Substitutions in a minibinder against a Bacillaceae SHSP domain-containing protein

The target is an SHSP domain-containing protein from Bacillaceae.

Target sequence: MVQPHFRSNVKDVLGKDFSELLYEIAPFVEPRIDIFQSDHYFMISVEIAGARHDDISVKRQQNTLLIEGTIPNRHIEENIKVINSERFYGPFKRSVSVPKTCALERLDAVLQRGVLWITIPFHSNADDNEIKIFEENSHDIN

Starting binder sequence: SLTAEDMQELMDKMAEFEDYKAQVKENKAKVKYGGGKEAEEAKAAIQQIQRDLHVLNSEIEYILN

In silico complex, binder last:
């Protein structure tokens, strides 16, 4: 026997309204980052404890990385009332400017122990460090 | 079903939620159009509202469960 009741219907409507507001404010909720630079790499570390790789998106647009996603709240159970909340969770966005010398197409991103590590090598001074040599092949062998 | 006290508490918390929505709208405008310090304070206020919304949501869930 399954009948919808007032509690369930109110939960669905209010849950949607909360989600919409949380997504509206996500651009203002910024995870903490550190930025490092060596002779060969530009590196960003992003503090996103609680997120899995499926929760995170890294998008590139010219010289900007957009790091966004949602850190799930896995502590909510039916009988739990939150008394204090200082940990960051919910939807987030962070934009990071990177130097034009970064080879964004060679970006590497690894999530480890709640920290997202983004490593971007620099372009070489020469546009082409290797000259490609091609051979002509025959169609009718085989 | 919900008691009369539960219904009143729920209505009060739904009003708190509407107030947070209004505060977000105000502070977003201050971030966009305000001066440096005003914009920074407004951004911090939005971040605090995010934390307060998680508490409010849990309080409402507790009433409804």

Every structure and binding outcome here is a computational prediction, and none comes from an assay.

Is the binder variant R51N/L64W predicted to bind the target more poorly than the starting design?

Result: Yes, more poorly. Binder R51 rests against target E86, whereas N51 finds no steady partner. W64 still lies against target V10 and K11, but loses leucine's backbone hydrogen bond to target R7. Either loss could matter, and the starting design stays.

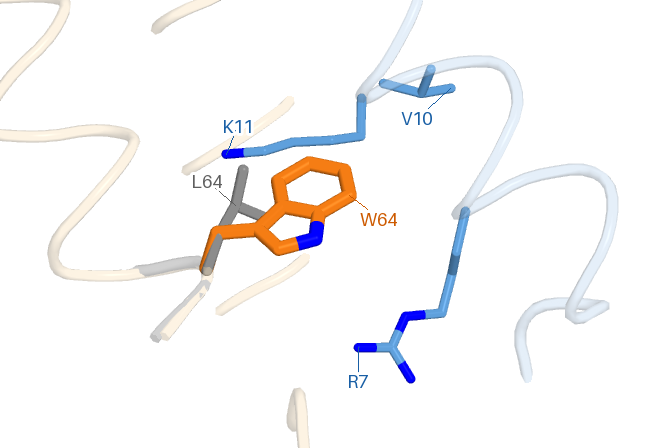
L64W beside target R7, V10 and K11, with the old binder laid onto the new pose, the old side chain gray, the new one orange and target residues blue. These views use one predicted model apiece and draw its polar contacts as dashes; the description keeps to bonds found in a majority of the models.

True or false: with E61Q/N65S, the binder is expected to bind less well than the starting design.

Result: False; it is expected to bind about as well. Binder position 61 only grazes target K11 either way, while position 65 trades a hydrogen bond to K11 for a backbone one to target R7. Neither substitution is kept.

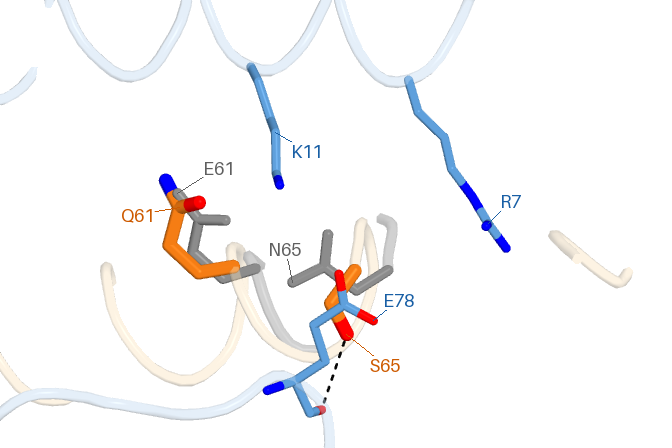
N65S and E61Q with target R7, K11 and E78.

Say we engineer L53A/Y62E into the binder. Gain, loss, or no real change in predicted binding?

Result: A large loss, and the variant cannot be placed reliably on the target. Binder L53, in the second helix, nestles against target F18, L21 and L22, while Y62 only brushes target N79 and K81. Stripping bulk from that hydrophobic contact is the likelier cause, though the pair does not isolate it.

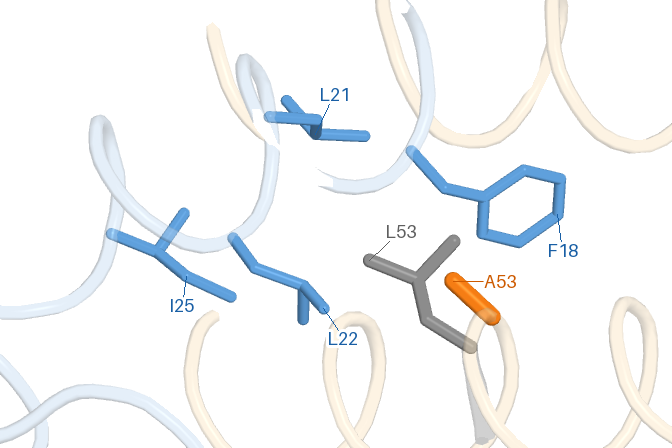
L53A laid onto the earlier design's pose, with target F18, L21, L22 and I25.

How would you rate H54N/S58H for its effect on modelled binding?

Result: Beneficial, most likely. Binder N54 gives up contact with target L22 but preserves the hydrogen bond to the target's Y89 backbone. H58 still meets target V82, adds I76, and bonds to the backbone of I80 instead of V82. The ring plausibly fills more of this target loop than serine can. Both substitutions enter the best design so far.

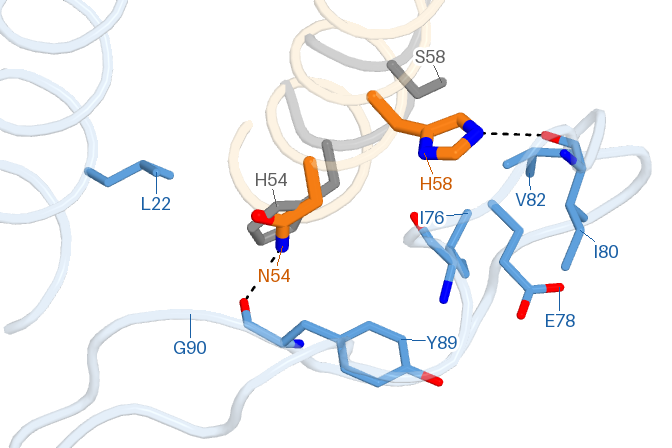
S58H and H54N with target L22, I76, I80, V82 and Y89.

Is the M7Q/N57R variant predicted to be a poorer binder than the best design so far?

Result: No, a roughly equivalent one. Binder Q7, in the first helix, touches target V2 and F6 as methionine does, and R57 adds target L14 to its contact with F18. Nearby contacts come and go, perhaps cancelling out, and the pair is set aside.

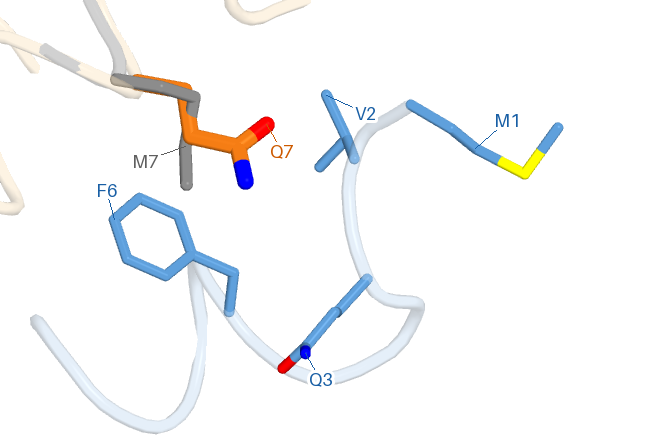
M7Q with target M1, V2, Q3 and F6.

True or false: with M14V/N54F, computed binding falls below that of the best design so far.

Result: False; it holds about level. Binder V14 retains contact with target L14. F54 gives up the hydrogen bond to the target's Y89 backbone but lies against N73, S85 and Y89, so added packing may offset the lost bond. Neither substitution carries forward.

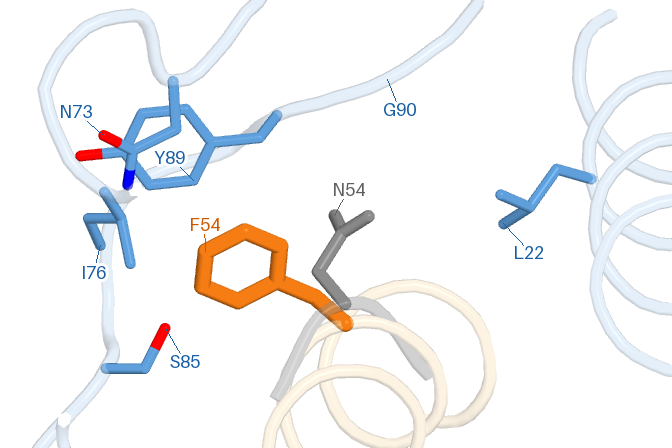
N54F with target N73, S85 and Y89.

Suppose we build in V24G/N57L. Is the prediction a gain, a loss, or no real change in binding?

Result: A large loss. Binder V24 sits against target L21 and I25, and glycine maintains neither contact. L57 keeps target F18 and adds I76, but elsewhere the binder's salt bridge to target E30 and hydrogen bond to target F28 disappear. Glycine, which removes hydrophobic surface and tends to destabilize helices, is the stronger suspect.

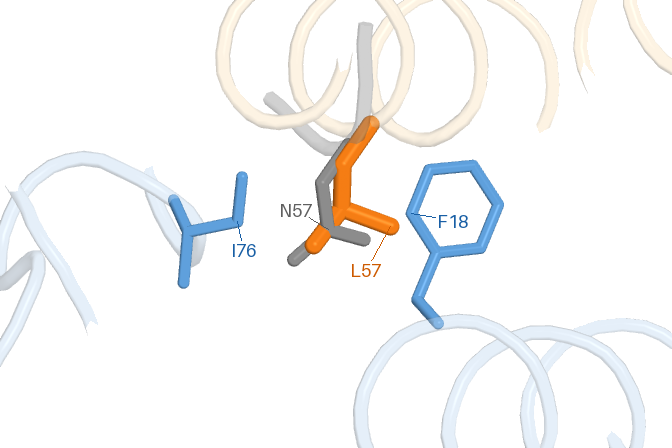
N57L with target F18 and I76.

How does N57Q/Y62K rate as a change to predicted binding?

Result: Neutral, most likely. Binder Q57 leans on target F18 as asparagine does, and position 62 shifts from target N79 to neighbouring E78. Putting lysine beside that acidic residue brings no evident benefit, and the best design so far is unchanged.

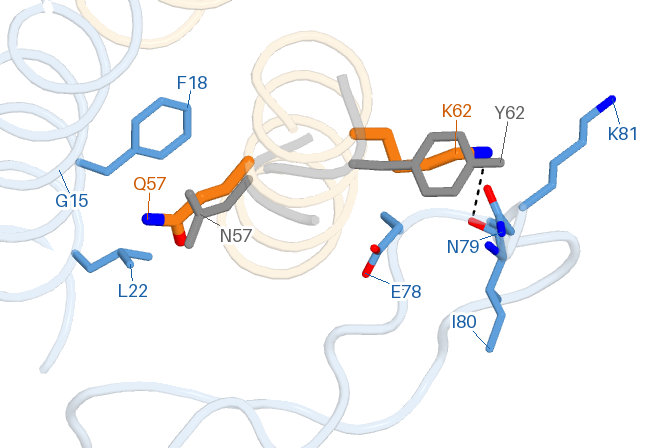
Y62K and N57Q with target F18, E78 and N79.

Should we expect L10Q/M14F to make a poorer binder than the best design so far?

Result: Yes, a far poorer one in the prediction. Binder position 10 only skims target F6 and V10 before and after, and F14 meets target L14 as methionine does. The contacts do not explain the drop.

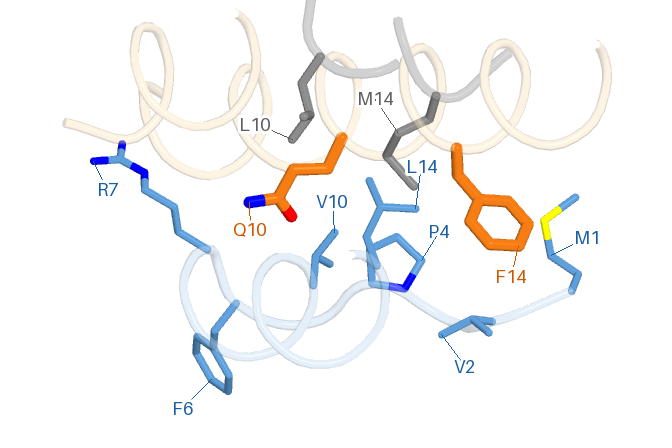
M14F and L10Q with target F6, R7, V10 and L14.

True or false: with Q47R/E61Y, the modelled binder no longer binds as well as the best design so far.

Result: False; it is predicted to bind better. Binder R47 preserves the hydrogen bond to the target's F28 backbone. Where E61 has no lasting partner, Y61 settles against target I76 and E77, and binder H58 gains a hydrogen bond to target N73. An aromatic ring plausibly suits this partly hydrophobic, acidic loop better than a negative charge does. Both substitutions are kept.

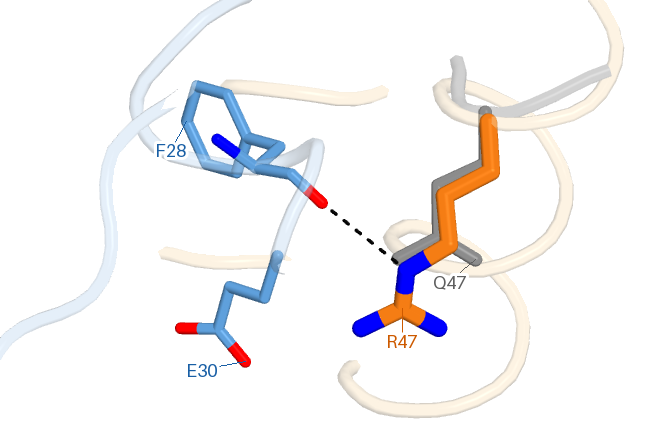
Q47R with target F28 and E30.

Say we introduce Q50E/V55L. Gain, loss, or no real change in computed binding?

Result: A large loss. Binder E50 still lies among target I25, V29 and F88, but the hydrogen bond to the target's Y89 backbone is gone. Glutamate lacks glutamine's amide donor and brings charge into nonpolar surroundings, which may explain the cost. L55 keeps contact with target V82, though it could share responsibility, since nearby binder H58 loses its bond to target N73.

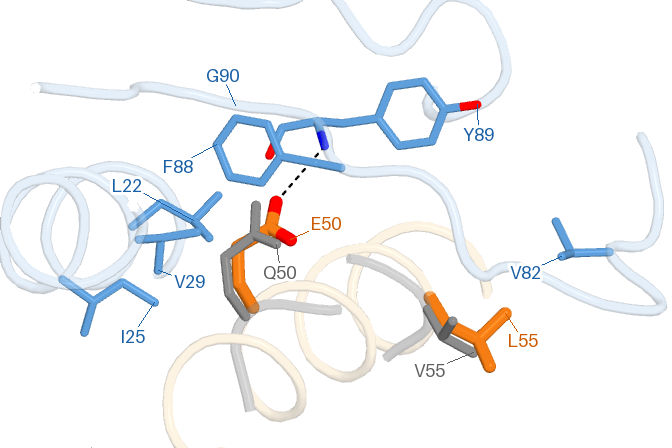
Q50E and V55L with target I25, V29, V82, F88 and Y89.

What rating would you give H58Y/L64Y for predicted binding?

Result: Harmful, most likely. Binder Y58 reproduces histidine's contacts, including the hydrogen bond to target N73. Y64 stays near target R7 and K11 but loses leucine's contact with V10. Both variants with a large ring at binder position 64 fare worse, suggesting a poor fit, although each carries a second substitution.

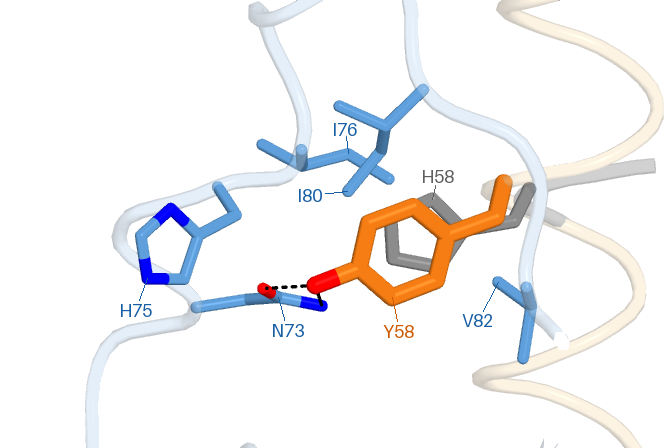
H58Y with target N73, H75, I76, I80 and V82.

Is the F17I/H58K variant modelled as a poorer binder than the best design so far?

Result: Yes, a poorer one. Binder I17 keeps target D17 and F18 but no longer reaches L21. K58 hydrogen-bonds to the target backbone at H75, I76 and E78, yet gives up histidine's contacts with N73 and V82. The new bonds apparently do not repay what is lost with the rings.

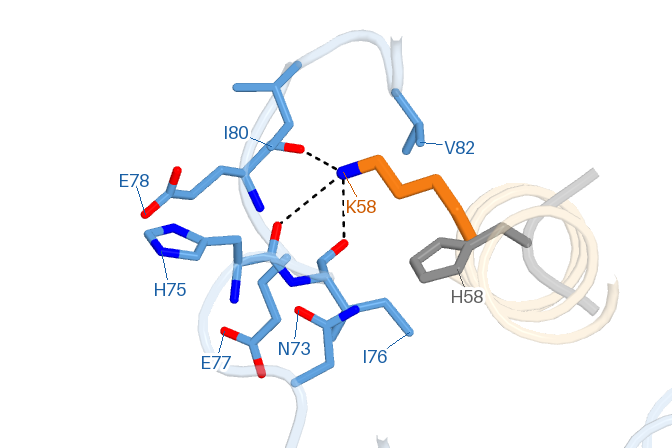
H58K with target N73, H75, I76, E78 and V82.

True or false: N57Q/I60M leaves predicted binding weaker than in the best design so far.

Result: False; predicted binding improves. Binder Q57 keeps target F18 and I76 and adds a hydrogen bond to the target's L14 backbone. M60, like isoleucine, touches target L14 and F18. Because N57Q makes little difference in the earlier pairing with Y62K, the gain may depend on flexible methionine or on the changed surroundings. Both substitutions carry forward.

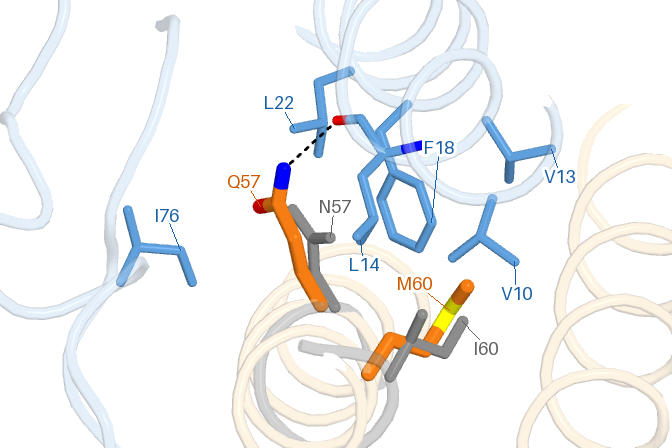
N57Q and I60M with target L14, F18 and I76.

Suppose the binder receives L10F/R51F. Gain, loss, or no real change in modelled binding?

Result: A large loss. Binder position 10 keeps target V10 but swaps F6 for L14, while F51 spreads over target E86, R87 and F88. Meanwhile binder L2, M11 and M14 lose contacts with target R7, F6 and V10, respectively. The bulkier F10 may unsettle this end of the interface by more than the new contacts can offset.

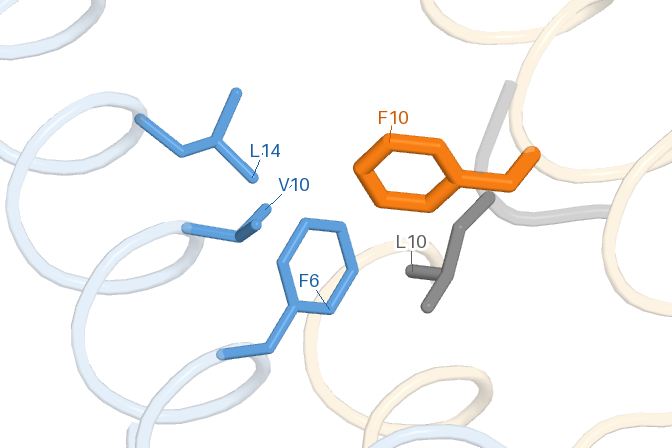
L10F with target F6, V10 and L14.

How would you rate K28E/L53I as a modification to expected binding?

Result: Very harmful, most likely, with no dependable bound arrangement to inspect. In the best design so far, binder K28 forms a salt bridge with target E24, which glutamate would probably repel. Isoleucine, branched close to the backbone, may also fit target F18, L21 and L22 less well than binder L53 does. Either could be responsible.

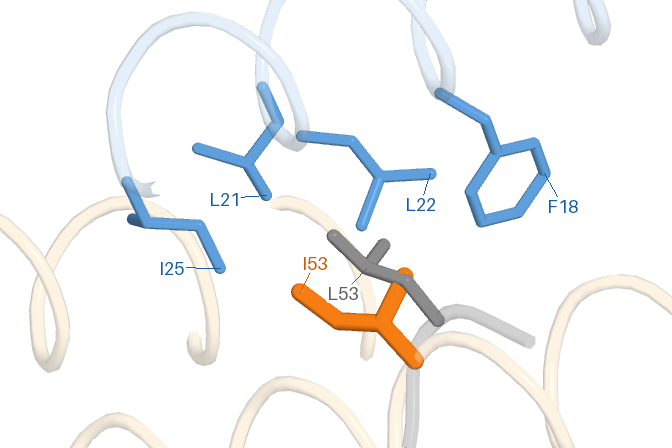
L53I with target F18, L21, L22 and I25.

Is the H58S/Y61K variant predicted to bind more poorly than the best design so far?

Result: Yes, more poorly. Binder S58 loses the hydrogen bond to target N73 and scarcely reaches I76 and V82. K61 retains target L14 but lets go of I76 and E77. This supports the inference that the two rings help hold the target loop, without separating their contributions.

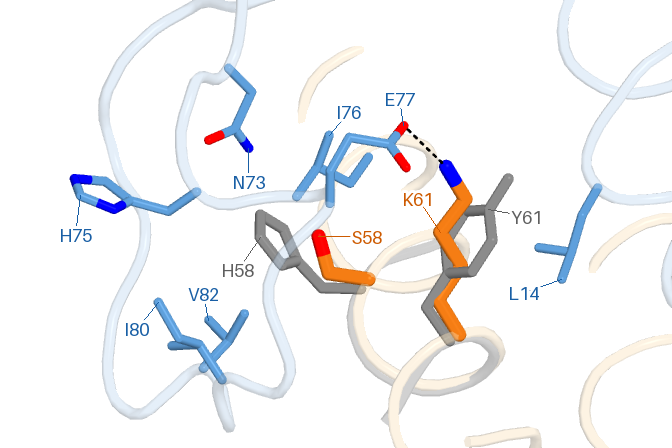
H58S and Y61K with target L14, N73, I76, E77 and V82.

The best design overall carries Q47R/H54N/N57Q/S58H/I60M/E61Y. It is predicted to bind far better than the starting design, with a confidently modelled interface.

Final binder sequence: SLTAEDMQELMDKMAEFEDYKAQVKENKAKVKYGGGKEAEEAKAAIRQIQRDLNVLQHEMYYILN

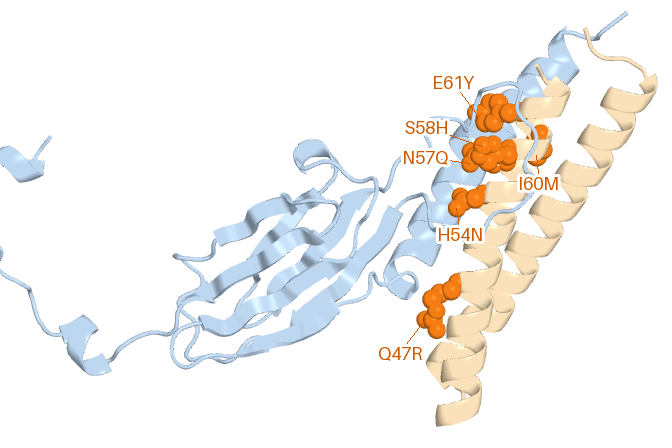
The whole final complex, with the target pale blue, the binder pale orange and side chains that differ from the start as orange spheres.

So what does this target want from a binder? Because substitutions come in pairs, preferences at single positions remain inferences. The predictions favor hydrophobic cover for the target's helical stretch. Binder F17, V24, I46, L53 and L56 line the surface formed by target F18, L21, L22, I25 and F28, while binder L10, M14, M60 and L64 cover target F6, V10 and L14 between them. Alongside this packing, the predictions favor a positive charge at binder position 28, facing target E24, and a neutral amide at position 50, bonding to the target's Y89 backbone.

They also favor a second helix that reaches the target loop from N73 to V82, with histidine at binder position 58 and tyrosine at 61, and with Q57 bridging target L14 and I76. Binder position 54 appears more tolerant, accepting asparagine or phenylalanine.

The predictions argue against shrinking binder F17, V24 or H58, replacing L10 or L53, placing glutamate at 28 or 50, and putting a large aromatic ring at 64. They give little reason to add new contacts at the expense of this existing packing.